Mutating a nanobody against a response regulator

The target is a response regulator transcription factor from unclassified Chloroflexota.

Target sequence: MTMLRILVVEDDDAIRELLEFAFREAGHETIGAIDGQHALRLAMANQPDVVVMDLGLPIMSGPEFVMSWRAHLGTPGPPIVVISGRPDVMEVARGLDARAAFAKPFDIEVLVATVSQTQ

Starting nanobody, numbered sequentially along the chain: QLQLQESGPGLVKPSETLSLTCTVSGGSITSRGYLFGWIRQPPGKGLEWIGHINSNLRAFYNPSLENRVTISVDTSKNQFSLKLSSVTAADTAVYYCARWDLERFRLDHRGQGTLVTVSS

Here is the predicted structure of the unmutated complex.
């Protein structure tokens, strides 16, 4: 299994910590971001292999973060996995060309397996 | 039919401020679901995102430039601007104003571009 550097973008501290713990238990590195602007700074500084993000972020929204980051890269960038409590999560994920989408509440073991197979 | 047109000086001296305006016609800069902003392409290099405004007129900037860049909006003229301070030769580039479609996740309109040269 390949170790990944995973950017976890989630403003809810409990969900973000759960995700980071689960990914680290699976043998990955994590970087936690609390909003889209924080995510943009960390993505540019750290070049993550995968992004796991909530759509409903404060400050800079998930879609706005992705568009800004892709505009900076000039390429689609690494895979994105979306989590959300919004009813339109599947439509937004398709528009983003996301690798996968998970509605809240989600199965943490399935999410980790999906992200670990992104390579 | 949406059009974006850059205007401003093509030559700027080092340490001065680069200033450009984008005039938007055929659509509003406050239209929901769109971002308006600036990108540039230095000679022989790829595109670099400078910053954008969203439909609430909040500005976000490329972190590598954020201490030197300001994007301002004049909604009555349907225009937005770029100011980049303390320029050096590294800021020589073709500058484009652009619109991104957040629903289709693509750059859907771009101006023709204007070359700005930083030179003594």
């Amino acid at each position: 299994m390949t170790m990944l550097r995973i950017l976890v973008v989630e403003d809810d501290d409990a969900i973000r910590e759960l995700l980071e713990f689960a990914f680290r238990e699976a043998g990955h590195e994590t970087i936690g971001a609390i909003d889209g602007q924080h995510a943009l700074r960390l993505a540019m500084a750290n070049q993550p292999d995968v992004v796991v993000m909530d759509l409903g972020l404060p400050i800079m929204s998930g879609p706005e973060f992705v568009m800004s980051w892709r505009a900076h890269l000039g390429t689609p960038g690494p895979p994105i996995v979306v989590i959300s409590g919004r009813p339109d999560v599947m439509e937004v994920a398709r528009g983003l060309d996301a690798r996968a989408a998970f509605a809240k509440p989600f199965d943490i073991e399935v999410l980790v397996a999906t992200v670990s197979q992104t390579q | 039919q949406l059009q974006l047109q850059e205007s401003g000086p093509g030559l700027v001296k080092p340490s001065e401020t680069l200033s450009l305006t984008c005039t938007v016609s055929g659509g509003s800069i406050t239209s929901r679901g769109y971002l308006f902003g600036w990108i540039r392409q230095p000679p022989g290099k790829g595109l670099e995102w400078i910053g954008h405004i969203n439909s609430n007129l909040r500005a976000f900037y490329n972190p590598s430039l954020e201490n030197r860049v300001t994007i301002s909006v004049d909604t009555s003229k349907n225009q937005f601007s770029l100011k980049l301070s303390s320029v050096t030769a590294a800021d020589t580039a073709v500058y484009y104003c652009a619109r991104w479609d957040l629903e289709r996740f693509r750059l859907d309109h771009r101006g023709q571009g204007t070359l700005v040269t930083v030179s003594s």

All structures and effects described here come from a prediction model rather than measurement, and real binding may differ.

Problem: The first trial changes E to L at position 103, in the binder's CDR3 loop. What happens?

Solution: Predicted binding is much stronger, and this variant becomes the running best. The starting design cannot be placed reliably on the target, whereas the variant settles with L103 just brushing target E91 and G95. With so little contact, the gain may come from removing a negative charge near the acidic E91.

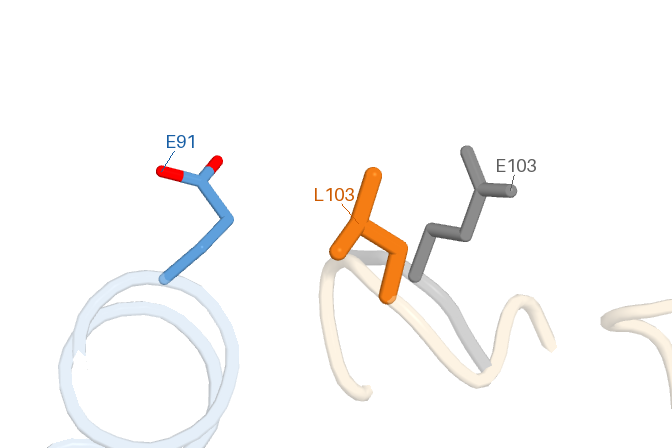
E to L at position 103 beside target E91, with the old side chain gray, the new one orange and the target blue. Each close-up shows one of several predicted models, with close polar atoms joined by dashes; only those that persist from model to model count as bonds in the text.

Problem: What is the effect of F to Q at position 60, in CDR2?

Solution: It is expected to reduce affinity sharply, so F60 stays. The phenylalanine rests against target I59 and M60, and with glutamine the binder has no dependable placement. A polar amide is probably a poor partner for those greasy side chains.

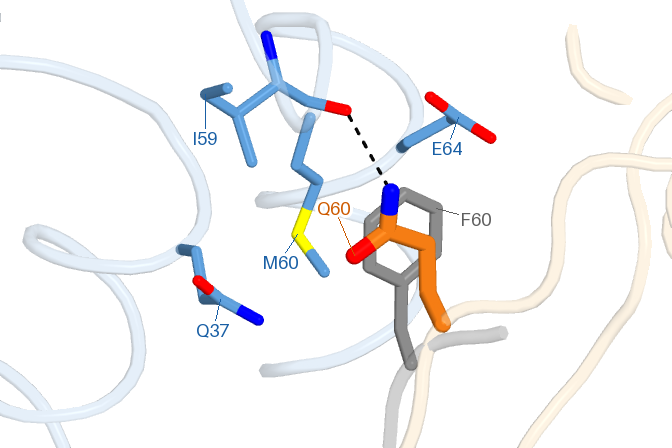
F to Q at position 60, with target Q37, I59, M60 and E64.

Problem: How does F to H at position 105, in CDR3, compare with the running best?

Solution: Predicted binding is much weaker, and the mutation is dropped. F105 lies against a largely nonpolar helical patch made of target P63, V66, M67, V92, G95 and L96. Histidine keeps V66, M67 and L96 and forms a hydrogen bond to target R70, but loses the rest. The new bond apparently cannot repay the lost packing.

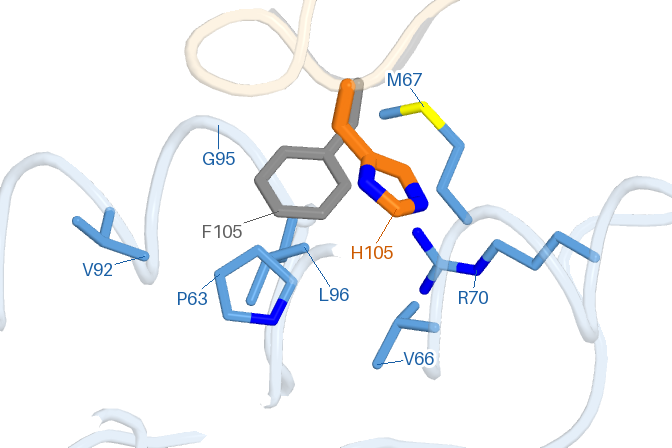
F to H at position 105, with target P63, V66, M67, R70, V92, G95 and L96.

Problem: What about F to K at position 105?

Solution: The predicted effect is strongly negative, so F105 remains. The ring's contacts give way to an uncertain binding arrangement, plausibly because a charge is costly to bury among nonpolar residues.

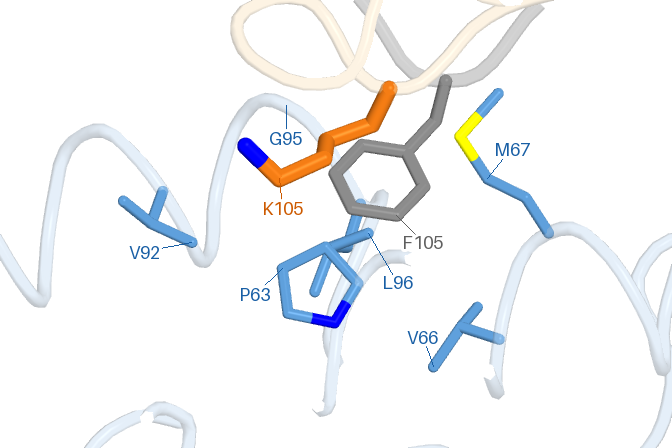
F to K at position 105, with target P63, V66, M67, V92, G95 and L96.

Problem: What does F to R at position 105 do?

Solution: It is predicted to weaken binding greatly and is set aside. The model no longer finds a convincing fit. Arginine has a flat end, as phenylalanine does, but that end is charged and likely ill suited to the hydrophobic patch.

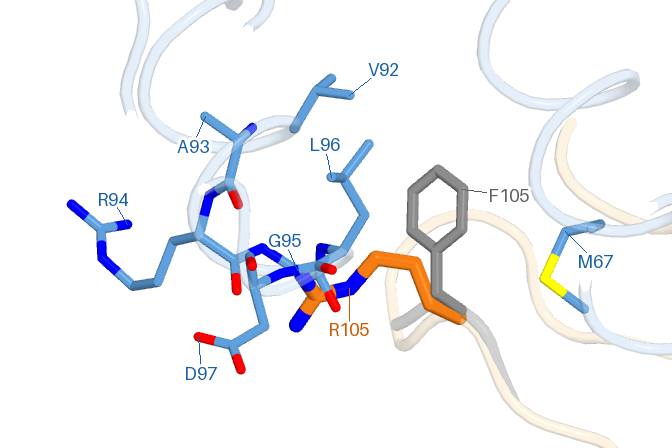
F to R at position 105, overlaid on the earlier pose, with target M67, V92, G95, L96 and their neighbors.

Problem: The next trial changes R to I at position 58, in CDR2. What follows?

Solution: Predicted binding is about the same, and the running best keeps R58. Either side chain only grazes target I59, so the more hydrophobic one probably has little surface to bury.

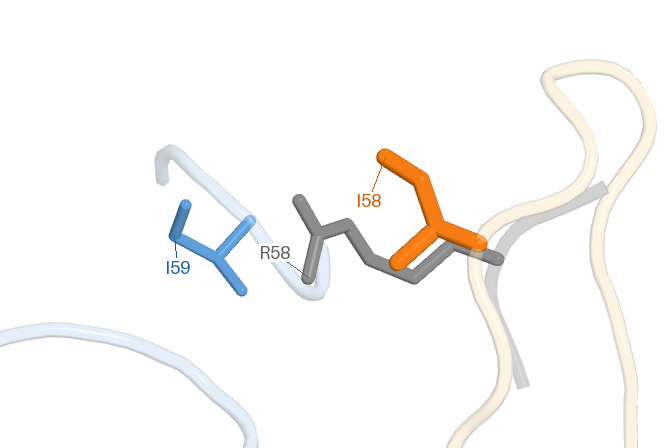
R to I at position 58, beside target I59.

Problem: How does Y to F at position 34, in CDR1, fare?

Solution: It is predicted to be harmless but brings no gain, so Y34 stays. Neither ring makes a consistent contact with the target, which suggests that the hydroxyl has no part in the interface.

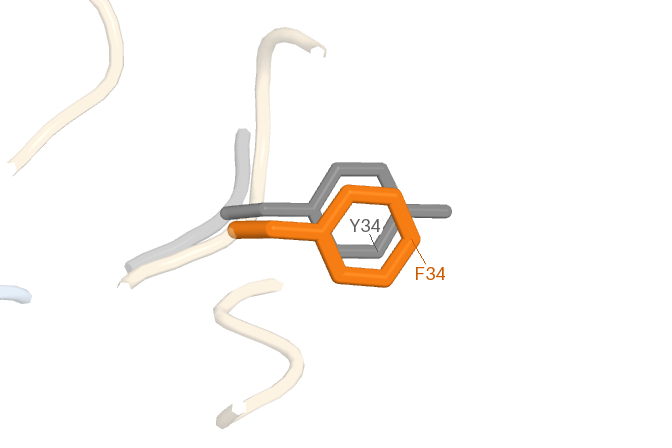
Y to F at position 34, with no target residue near enough to show.

Problem: What comes of R to Y at position 58?

Solution: Expected affinity is essentially unchanged, and R58 is retained. Tyrosine, like arginine, only skims target I59. Elsewhere, binder F60 loses its packing against target I59, and binder L102 against target P63, but these shifts are not reflected in the outcome.

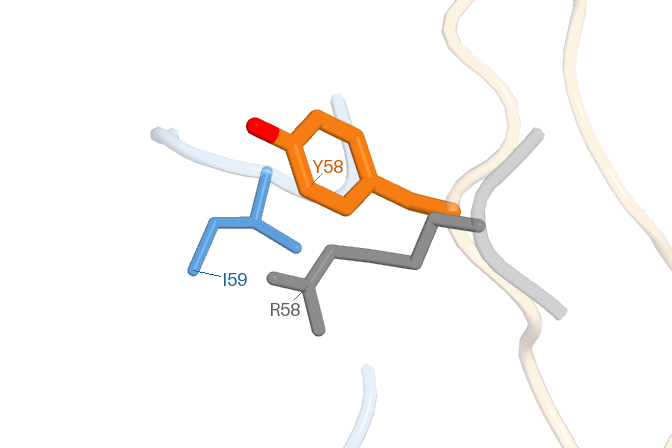
R to Y at position 58, beside target I59.

Problem: What happens with D to Y at position 101, in CDR3?

Solution: The mutation is predicted to be very harmful and is rejected. D101 has only a glancing contact with target M67, yet with tyrosine the binder's placement becomes unreliable. The contacts do not explain so large a loss, though the aspartate may help shape the loop.

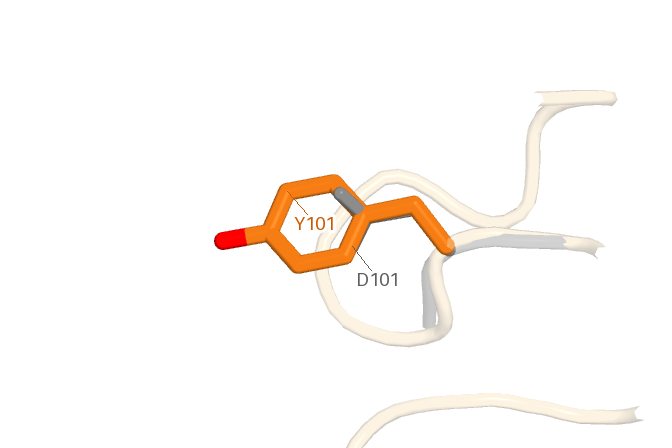
D to Y at position 101, overlaid on the earlier pose, with no target residue near enough to show.

Problem: How does F to E at position 105 affect the design?

Solution: Predicted binding is far weaker, so F105 stays. Phenylalanine covers the hydrophobic patch, while the glutamate variant has no well-defined position on the target. A negative charge seems as unwelcome here as a positive one.

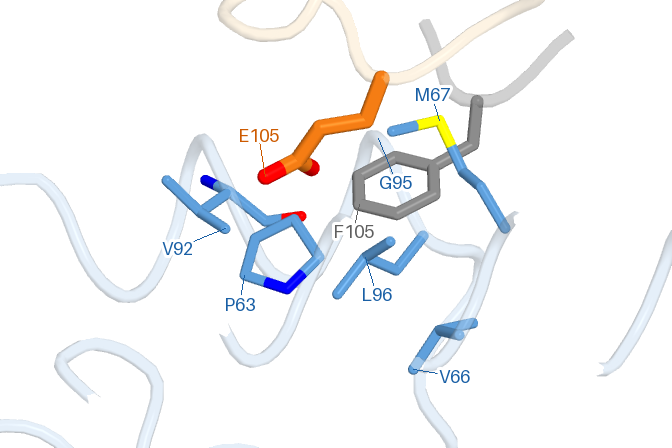
F to E at position 105, with target P63, V66, M67, V92, G95 and L96.

Problem: What is the result of R to S at position 32, in CDR1?

Solution: The predicted effect is neutral, and the mutation is not carried forward. Neither residue holds a lasting contact with the target, which may be why losing both length and charge matters so little.

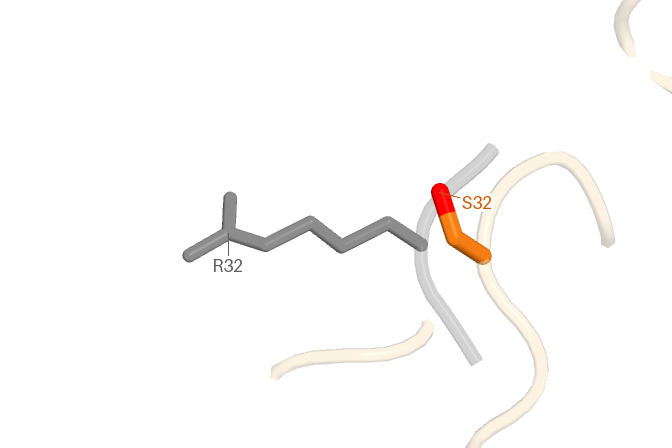
R to S at position 32, with no target residue near enough to show.

Problem: This trial changes F to I at position 105. What happens?

Solution: It is expected to reduce affinity greatly, and F105 is kept. Isoleucine is hydrophobic, yet the model cannot seat this variant with confidence. Greasiness alone therefore seems insufficient, and spanning the patch from target P63 to L96 may take a broad, flat ring.

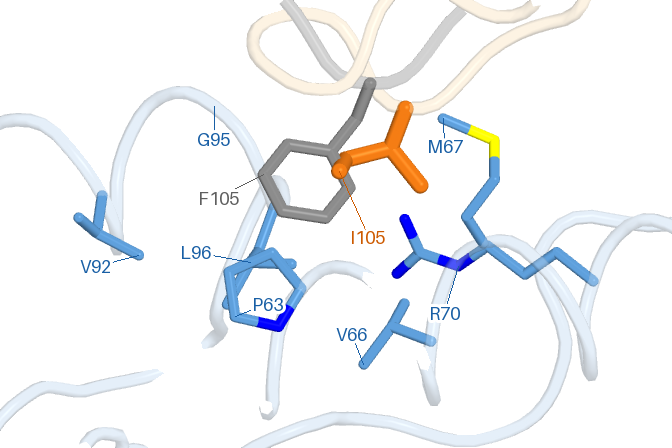
F to I at position 105, with target P63, V66, M67, R70, V92, G95 and L96.

Problem: What does R to L at position 104, in CDR3, do?

Solution: It is predicted to weaken binding, so R104 remains. Both residues make only faint contact with target G95, and the contacts offer no explanation for the difference.

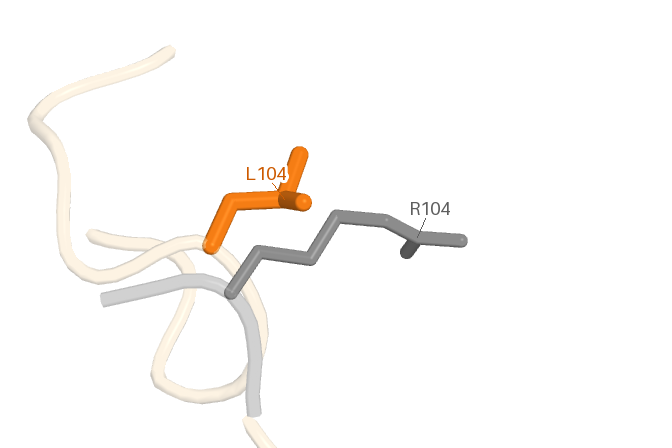
R to L at position 104, with no target residue near enough to show.

Problem: How does F to Y at position 105 compare with the running best?

Solution: Predicted binding is weaker, and the mutation is dropped. Tyrosine holds on to target M67, G95 and L96 but loses P63, V66 and V92. Binder H52 gains a hydrogen bond to target E64 and stops packing against target S68. Packing is also lost between binder P63 and target L40, and between binder L102 and target E64. The ring probably preserves part of the fit, while its polar hydroxyl disturbs the seating.

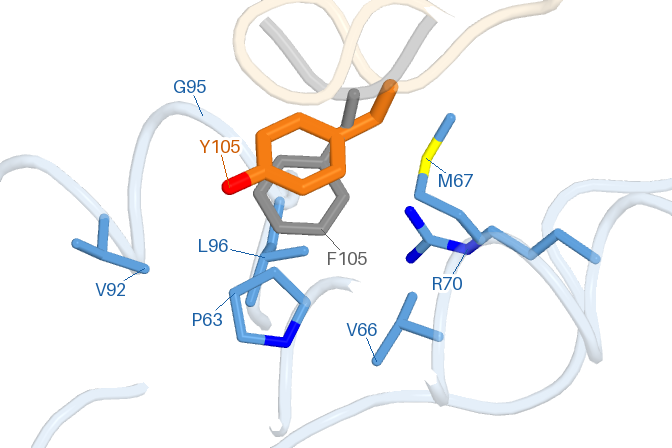
F to Y at position 105, with target P63, V66, M67, R70, V92, G95 and L96.

Problem: What follows from L to R at position 102, in CDR3?

Solution: The predicted effect is strongly negative, so L102 stays. Leucine nestles against target P63, E64 and M67, whereas arginine leaves the complex without a trustworthy arrangement. Although arginine could in principle pair with E64, compact nonpolar packing appears to matter more here.

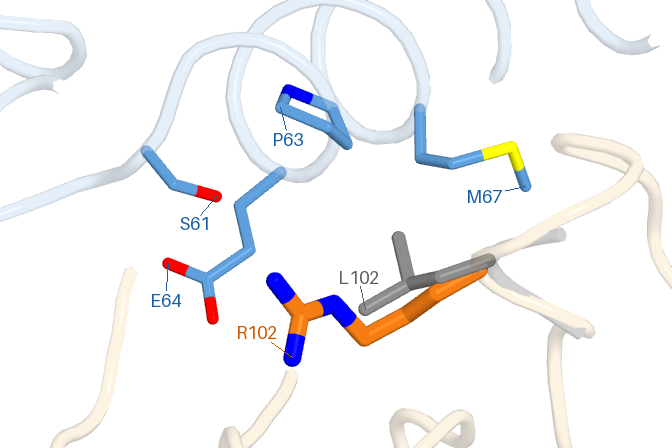
L to R at position 102, overlaid on the earlier pose, with target S61, P63, E64 and M67.

Problem: What is the effect of F to E at position 60?

Solution: It is predicted to be very harmful and is not kept. The ring's contacts with target I59 and M60 give way to an unsettled placement. As with glutamine, losing the aromatic surface is a likely cause, and repulsion from target E64 may add to it.

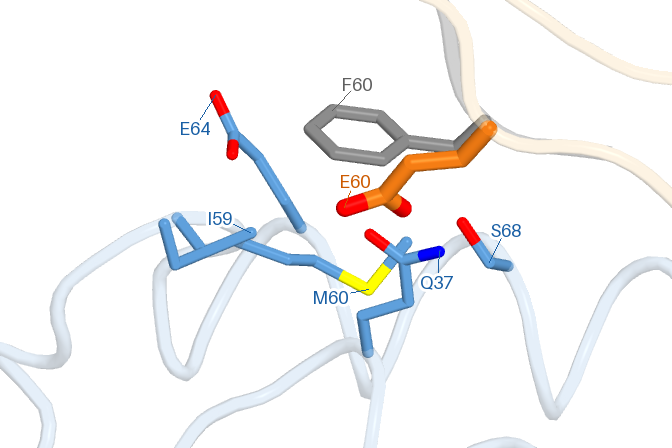
F to E at position 60, overlaid on the earlier pose, with target Q37, I59, M60, E64 and S68.

Problem: What is the effect of F to W at position 60?

Solution: It is expected to enhance affinity greatly, and W60 joins L103 in the running best. Where phenylalanine meets target I59 and M60, tryptophan lies against M60 and E64 and forms a hydrogen bond to target S68. Binder P63 loses its packing against target L40. The indole probably succeeds by keeping the aromatic surface that glutamine and glutamate lack while adding a hydrogen bond donor.

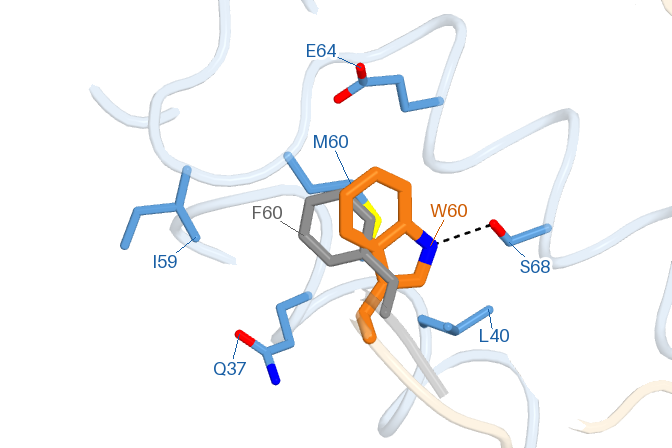
F to W at position 60, with target Q37, L40, I59, M60, E64 and S68.

Problem: What happens with L to K at position 103?

Solution: Predicted binding is about the same, so L103 stays. In the running best, leucine sits against target E91, while lysine only brushes target G95. Since lysine does as well as leucine, and glutamate does far worse in the starting design, avoiding a negative charge may count for more here than hydrophobicity.

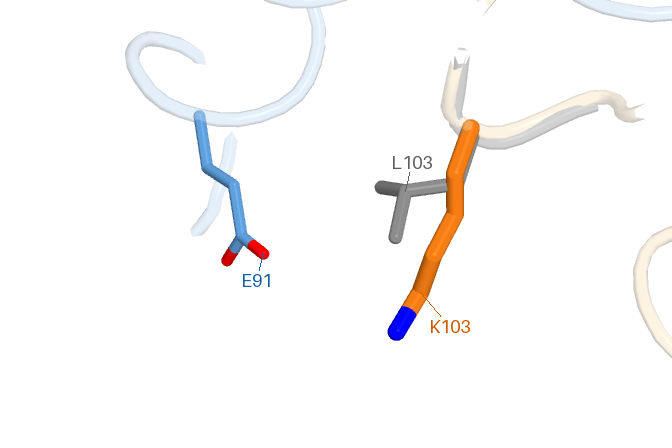
L to K at position 103, beside target E91.

The best design overall carries E to L at position 103 and F to W at position 60. Its predicted binding is much stronger than that of the start, and its interface is modelled with confidence.

Final sequence: QLQLQESGPGLVKPSETLSLTCTVSGGSITSRGYLFGWIRQPPGKGLEWIGHINSNLRAWYNPSLENRVTISVDTSKNQFSLKLSSVTAADTAVYYCARWDLLRFRLDHRGQGTLVTVSS

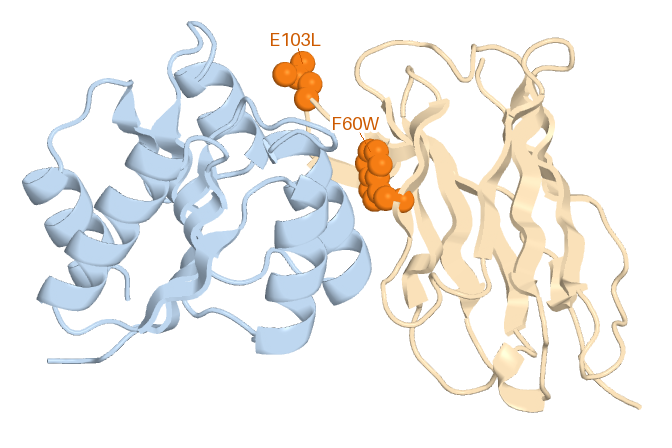
The whole final complex, with the target pale blue, the binder pale orange and the mutated side chains W60 and L103 as orange spheres.

The predictions favor a binder that covers the target's helical surface around M67 with nonpolar CDR3 side chains. Position 105 prefers phenylalanine, which in the final design meets target P63, V66, M67, G95 and L96. Tyrosine is the least damaging replacement tried, while histidine, isoleucine and charged residues cost far more. Position 102 favors leucine over arginine, and position 103 accepts leucine or lysine.

In CDR2, the predictions favor a large aromatic residue at position 60, with tryptophan best among those tried. Other modelled contacts complete the interface, though no trial tests them. Binder H52 and N54 form hydrogen bonds to target S68 and E64, respectively, and binder L35 and W100 both lean on target M67. From the framework, W49 covers target L40, M44, S68, A71 and H72, and binder P63 meets target R41 and M44.

The changes tried at binder positions 32, 34 and 58 make little predicted difference. The choices to avoid are charge at 102 or 105, glutamine or glutamate at 60, and glutamate at 103. The predictions also favor keeping D101 over tyrosine and R104 over leucine, even though both positions have little contact with the target.